The target is a rhodanese domain-containing protein from Sulfolobales: MEVNEQYVSPFYPHIIDAFPSIVRKLWKKNQVLLLDIRTPMEYEDHHIPGALLVPLDYLDVLLHKIQHKEVAVICEHGNRARYATYGMPELWKGKKVYYMIGGMAGWMQMGYEVTSGMDENGKLWEKWIEELQ

The starting antibody Fv, numbered sequentially along each chain: VH: DVQLQESGPSLVKPSQTLSLTCSVTGDLVYSDWWSWIRKFPGNRLEYMGYVDSRGRGHYNPSLKSRISITRDTSKNQYYLDLNSVTTEDTATYYCANYSPRYWGQGTLVTVSA VL: DIVLTQSPATLSVTPGNSVSLSCRASQSVKVFLHWYQQKSHESPRLLIKAAVFRVSGIPSRFSGSGSGTDFTLSINSVETEDFGMYFCQQDKSKNRTFGGGTKLEIK

In silico complex, binder last:
Amino acid sequence: MEVNEQYVSPFYPHIIDAFPSIVRKLWKKNQVLLLDIRTPMEYEDHHIPGALLVPLDYLDVLLHKIQHKEVAVICEHGNRARYATYGMPELWKGKKVYYMIGGMAGWMQMGYEVTSGMDENGKLWEKWIEELQ
Amino acid sequence: DVQLQESGPSLVKPSQTLSLTCSVTGDLVYSDWWSWIRKFPGNRLEYMGYVDSRGRGHYNPSLKSRISITRDTSKNQYYLDLNSVTTEDTATYYCANYSPRYWGQGTLVTVSA
Amino acid sequence: DIVLTQSPATLSVTPGNSVSLSCRASQSVKVFLHWYQQKSHESPRLLIKAAVFRVSGIPSRFSGSGSGTDFTLSINSVETEDFGMYFCQQDKSKNRTFGGGTKLEIK
Repeated sequence: MEVNEQYVSPFYPHIIDAFPSIVRKLWKKNQVLLLDIRTPMEYEDHHIPGALLVPLDYLDVLLHKIQHKEVAVICEHGNRARYATYGMPELWKGKKVYYMIGGMAGWMQMGYEVTSGMDENGKLWEKWIEELQ
Repeated sequence: DVQLQESGPSLVKPSQTLSLTCSVTGDLVYSDWWSWIRKFPGNRLEYMGYVDSRGRGHYNPSLKSRISITRDTSKNQYYLDLNSVTTEDTATYYCANYSPRYWGQGTLVTVSA
Repeated sequence: DIVLTQSPATLSVTPGNSVSLSCRASQSVKVFLHWYQQKSHESPRLLIKAAVFRVSGIPSRFSGSGSGTDFTLSINSVETEDFGMYFCQQDKSKNRTFGGGTKLEIK
């Protein structure tokens, strides 16, 4: 049930479980950055319009480039996103982080917005890595 | 940590199909994208291909007619099938995640008459 | 395919000395060149991602540099556990390739 789908861990109060319906509401209000941590090929195949691609392998080096105070962390089925949030809680200090339960698969099962292609938000992480050299 | 373990035969005859299984366990599971890499005698590494999050195989062009990479997500297992093997396919076979950052221990497969 | 050429093929070093390993790409991979270590009877271990970023848990004596086509892995004050094979790998192209490797051995 959507009302009861936001969980806050007593050990990691900055990390919140959220089903796709909750994340979509926050996104539509411009409250959260949708942070897609999948591979570039997964992003190109399908992604949420306006989502920012930061592949998981580069998240630790690129997170300082993200100025948004609230982010929703998204992978394909939820497993990578759980690792990136609850498995690395210190990475997100100073932010409010939504772990999107069920990932893109859950989002698509709900019939929510999806697009394809490598847009500017899909290319930015590569530019950031090059700049940090 | 993620643990990957290859299993399958260590000896395969020429013209047969080489079939290997990768079993994935651990606290972090990259269950969506898994690859196979092989190391030939003489230490040359070859990226063979991967299976994507939708179950589609993507293959090194040099192997495309002979290779199939598939998965069973309910078992966290990933499979390599390499058809019509020759002695040139003798190698140590590794399963790994997409990156690849996490690797199995590797399994030596000898193709010999 | 992007060919990665590693040199030297074998590098003999006395522990405590420093070494540099070269990887050259046949065309630009920008910064998307990665370094792996493989010791005998072990699987490869990622050391450096995107030319310069040391992976968590990798000793600070390992460092990487370069971009485009010319890349270097440096090991400052080689230790006995460092002996083994070193490979570069690129993922700039969809058909990922590895270098031929450099064997680091005790002098």

All structures and substitution effects here come from computational prediction, not measurement.

Q: In the starting design, our first incumbent, VH Ser99 hydrogen-bonds to target Asp57, and VL Phe32 rests against target Trp125 and Glu126. How would you rate VH S99H with VL F32M for binding?

A: Very harmful, the predictions suggest, so the incumbent stays. No reliable binding pose emerges. Crowding at VH 99 or lost aromatic packing at VL 32 could be responsible.

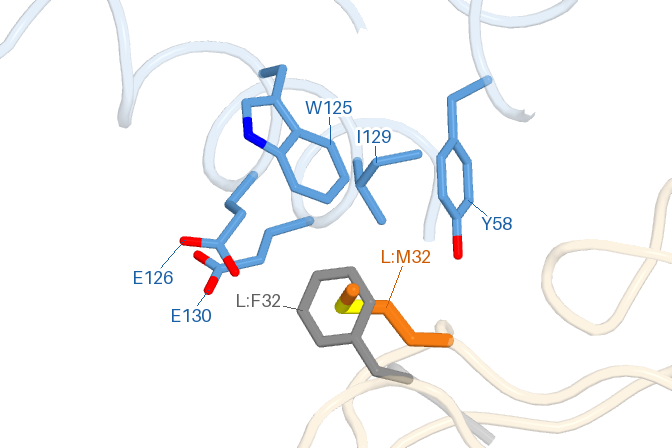
VL F32M, with the old side chain gray, the new one orange, and target Tyr58, Trp125, Glu126, Ile129 and Glu130 blue. In every panel, a dashed line is a polar contact in that particular model; the text counts only contacts that most of the models share.

Q: VH Ser53 lies against target Glu76. Does predicted binding get better or worse with VH S53P?

A: Much worse, and the variant cannot be placed confidently on the target. Proline restricts the backbone and removes its amide hydrogen, which may distort CDR-H2.

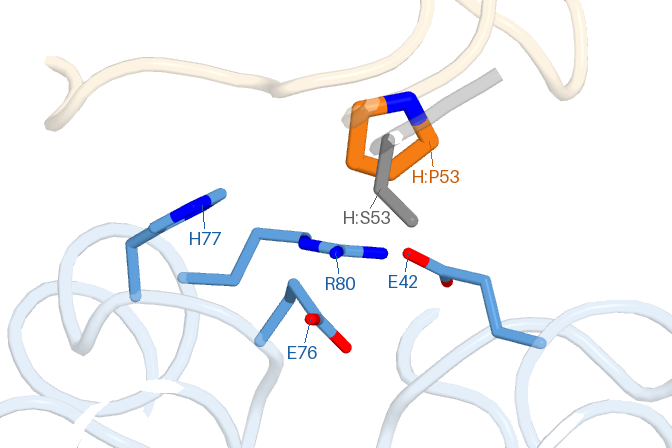
VH S53P beside target Glu42, Glu76, His77 and Arg80.

Q: Relative to the incumbent, would VH S53V, at the same site beside target Glu76, be expected to raise or lower binding?

A: Neither, most likely, and serine stays. Valine still meets Glu76, although VH Trp33 loses its packing with target Met41. In this setting, the position seems to tolerate a small branched side chain.

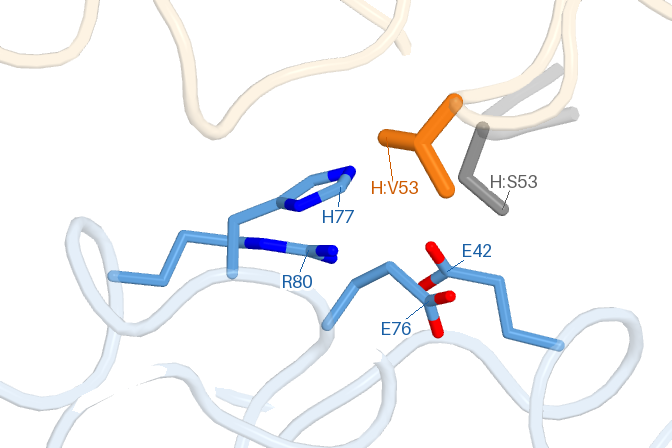
VH S53V beside target Glu42, Glu76, His77 and Arg80.

Q: In CDR-L1, VL Phe32 contacts target Trp125 and Glu126, while VL His34 grazes target Tyr58. Is VL F32N with VL H34S enhancing, neutral or detrimental for predicted affinity?

A: Strongly detrimental, with no trustworthy pose. Both variants that remove Phe32 fare badly, hinting that its ring matters, but each carries a second substitution that could be to blame.

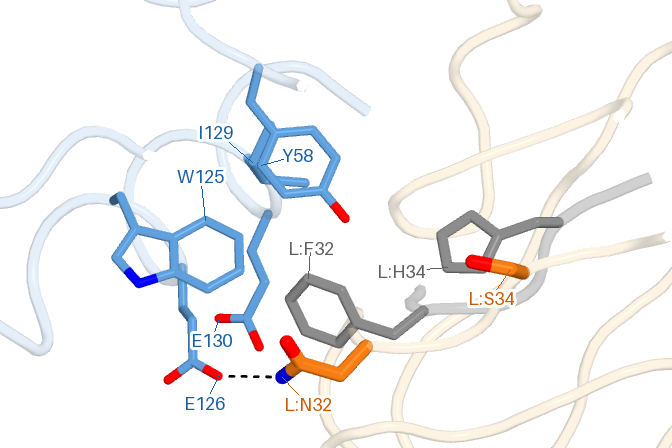
VL F32N and H34S with target Tyr58, Trp125, Glu126, Ile129 and Glu130.

Q: VL Ala50, in CDR-L2, hydrogen-bonds through its backbone to target Gln133. How would you rate VL A50Q?

A: Very harmful to predicted binding, leaving no dependable pose. Glutamine could make the same backbone bond, so the trouble may be a lack of room for its longer side chain.

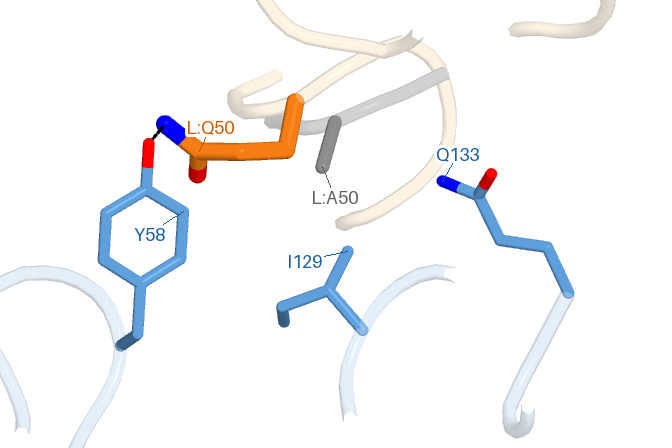
VL A50Q beside target Tyr58, Ile129 and Gln133.

Q: Return to VH Ser99 in CDR-H3 and its hydrogen bond to target Asp57. Can you tell whether modelled binding gets worse or better with VH S99N?

A: Most likely neither, so the incumbent stands. Asparagine also bonds to Asp57, suggesting that either compact hydrogen-bond donor can serve this carboxylate.

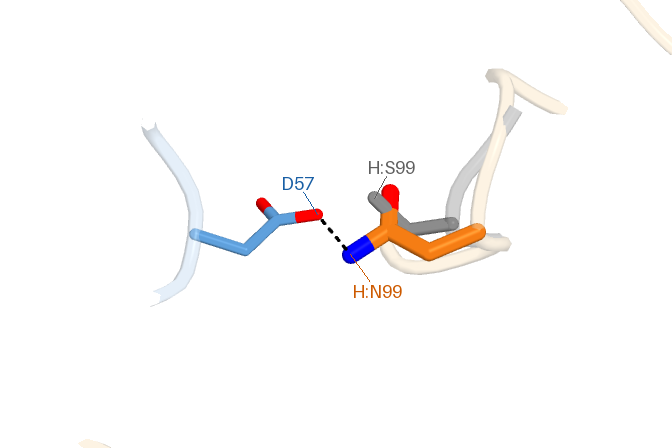
VH S99N beside target Asp57.

Q: VL Lys30 forms a salt bridge with target Glu130, and VL Ala51 brushes target Gln133. Would VL K30N with VL A51G be expected to raise or lower binding?

A: Lower it, most likely. Asn30 offers Glu130 an uncharged hydrogen bond, and Gly51 makes no consistent target contact. The cost could come from the missing charge, a more flexible CDR-L2, or both.

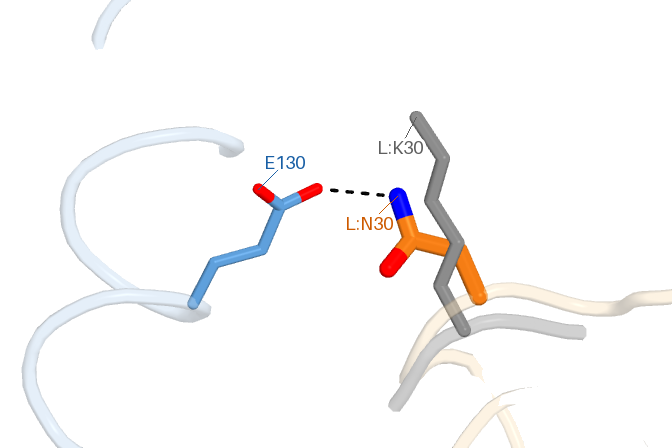
VL K30N beside target Glu130.

Q: VH Leu28, in CDR-H1, has no lasting contact with the target. How would you classify the effect of VH L28F on computed affinity?

A: Strongly detrimental, and no convincing pose is found. The contacts do not explain this; perhaps the larger ring disturbs the loop's shape.

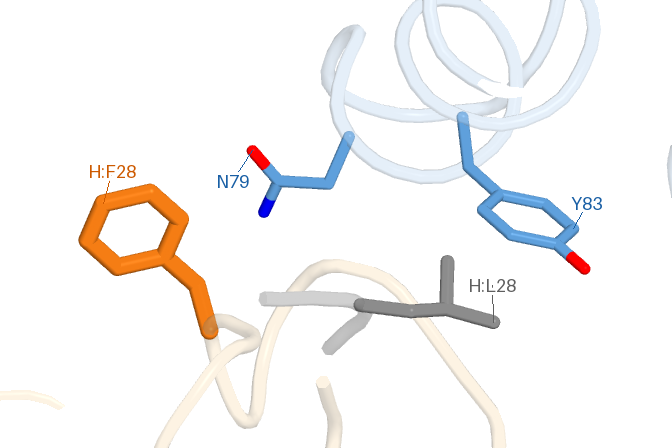
VH L28F, laid onto the earlier design's pose, with target Asn79 and Tyr83.

Q: VH Ser31 just reaches target Asn79, while VL Val31 sits against target Glu130 and Gln133. How would you rate VH S31D with VL V31P?

A: Highly beneficial for predicted binding, and this variant becomes the incumbent. Asp31 hydrogen-bonds to the target backbone from His77 through Arg80 and nestles against His77 and Asn79. It also engages Arg80 through a salt bridge and its own backbone. Pro31 keeps valine's contacts and adds target Ile129.

Elsewhere, VH Tyr102 gains a hydrogen bond to target Tyr83, and VL Phe32 meets target Tyr58. VH Tyr50 loses its packing with target Met41, and the salt bridges from VH Arg56 to target Asp45 and VL Lys30 to target Glu130 disappear. A carboxylate plausibly suits the target's run of backbone amides, and proline may steady CDR-L1, but neither substitution can be credited alone.

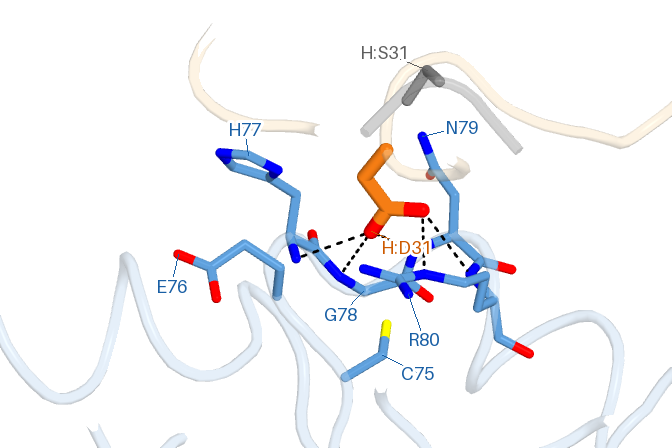
VH S31D beside target Cys75 through Arg80.

Q: In the new incumbent, VH Ser53 hydrogen-bonds to target Glu42. Does predicted binding get worse or better with VH S53V here?

A: Worse. Valine only skims Glu42, and VH Tyr102 loses its bond to target Tyr83. The same substitution was neutral earlier, probably because the serine hydroxyl was not yet bonding to the target.

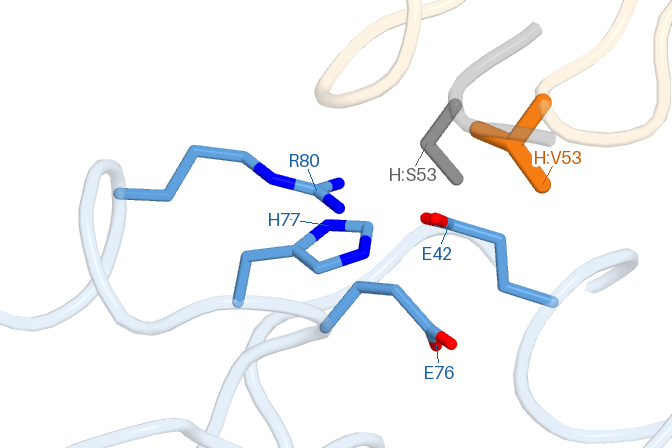
VH S53V with target Glu42, Glu76, His77 and Arg80.

Q: VH Tyr98, in CDR-H3, leans on target Thr39. Relative to the incumbent, would you expect VH Y98N to raise or lower binding?

A: Lower it, according to the prediction. Asparagine hardly reaches Thr39. VH Asp31 loses hydrogen bonds to target His77 and Arg80, as does VH Tyr102 to target Tyr83. VH Arg54 picks up target His46, and VH Asp32 pairs with Arg80 but also nears the similarly charged target Glu42. The tyrosine's bulk may help seat VH.

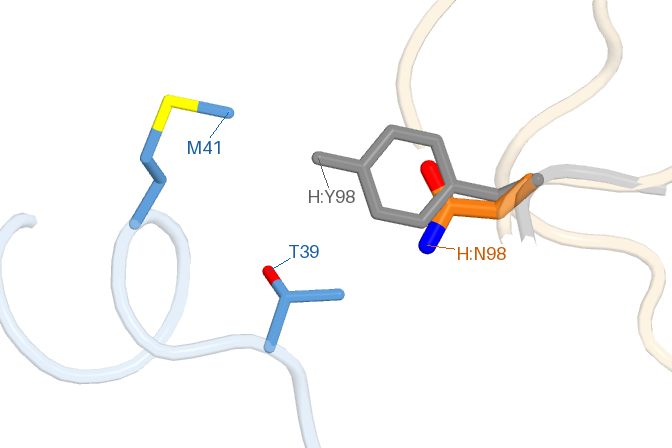
VH Y98N beside target Thr39 and Met41.

Q: VH Trp33, in CDR-H1, covers target Thr39, Met41 and Glu42 and hydrogen-bonds to Glu42. Is VH W33L enhancing, neutral or detrimental for modelled affinity?

A: Enhancing, and it is carried forward. Leucine makes only light contact with target Thr39, Glu42 and Arg80. Around it, VH Asp32 gains a salt bridge to Arg80, VH Ser53 meets target Glu76, and VH Arg54 meets target His46. VH Asp31 gives up its packing with target Asn79 and hydrogen bonds to target His77 and Arg80. The smaller side chain may let its neighbours settle closer, though several of these shifts also accompany VH Y98N, so they do not fully explain the gain.

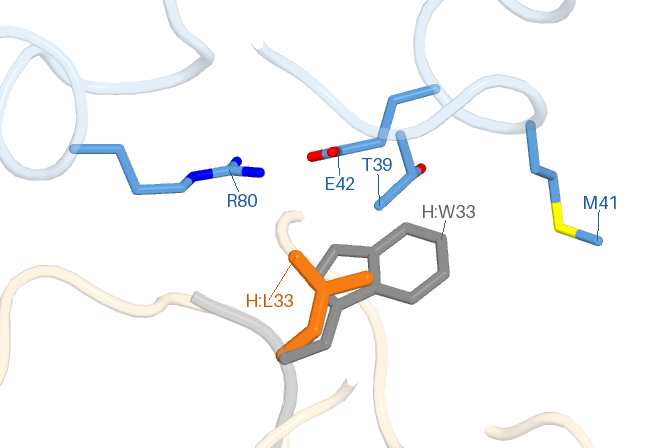
VH W33L beside target Thr39, Met41, Glu42 and Arg80.

Q: In this incumbent, VH Arg56 in CDR-H2 again forms a salt bridge with target Asp45. How would you rate VH R56Y?

A: Neutral for predicted binding, so arginine stays. Tyrosine finds no regular partner on the target. The bridge seems dispensable, perhaps because VH Arg54 also pairs with Asp45.

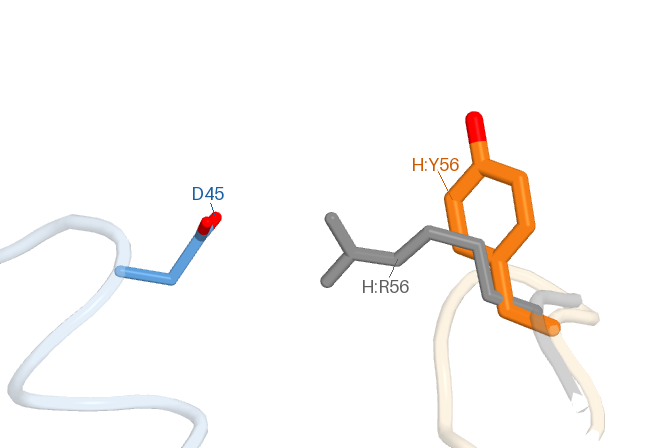
VH R56Y with target Asp45.

Q: VH Tyr50 lightly touches target Met41, as VL Ala51 does target Gln133. Does computed binding get worse or better with VH Y50L and VL A51H?

A: Worse, most likely. Leu50 and VH His58 both settle against Met41, and His51 both packs and hydrogen-bonds with Gln133. However, VL Ala50 loses its backbone bond to Gln133, VH Tyr30 loses its packing with target Arg80, and VH Asp32 approaches the negative charge of target Glu42. These costs may outweigh the new contacts, though the two substitutions cannot be separated.

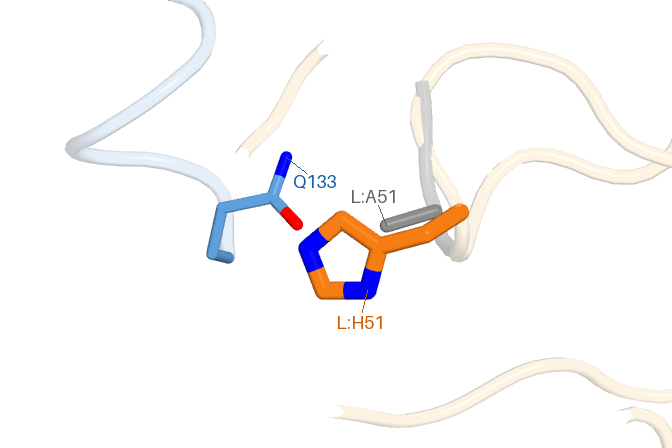
VL A51H beside target Gln133.

The best design carries VH S31D, VH W33L and VL V31P, and is predicted to bind far better than the start: VH: DVQLQESGPSLVKPSQTLSLTCSVTGDLVYDDLWSWIRKFPGNRLEYMGYVDSRGRGHYNPSLKSRISITRDTSKNQYYLDLNSVTTEDTATYYCANYSPRYWGQGTLVTVSA VL: DIVLTQSPATLSVTPGNSVSLSCRASQSVKPFLHWYQQKSHESPRLLIKAAVFRVSGIPSRFSGSGSGTDFTLSINSVETEDFGMYFCQQDKSKNRTFGGGTKLEIK

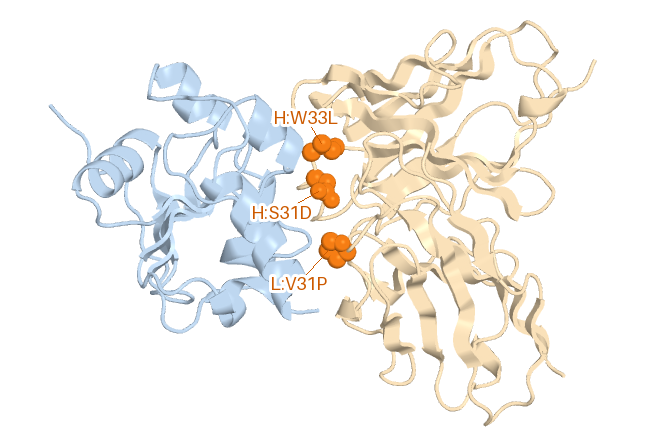
The final complex, with the target pale blue, the binder pale orange, and side chains that differ from the start as orange spheres.

The predictions favor a binder that meets this target's acidic residues with positive charges and compact donors: VH Arg54 for Asp45, VL Lys49 for Asp60, VH Ser53 for Glu42, and serine or asparagine at VH 99 for Asp57. Around target Arg80, they favor an acidic CDR-H1, with VH Asp32 making the final salt bridge and VH Tyr30 packing alongside. VH Asp31 and VL Pro31 are favored as a pair, and with them in place, leucine is preferred to tryptophan at VH 33.

Aromatic rings supply much of the remaining packing: VH Tyr98 on target Thr39, VL Phe32 on target Trp125 and Glu126, and VL Phe53 on target Val61, Ile129 and Leu132. The small VL Ala50 holds target Gln133 through its backbone. The predictions argue against proline at VH 53, or valine once serine bonds to Glu42, and against phenylalanine at VH 28, asparagine at VH 98 and glutamine at VL 50.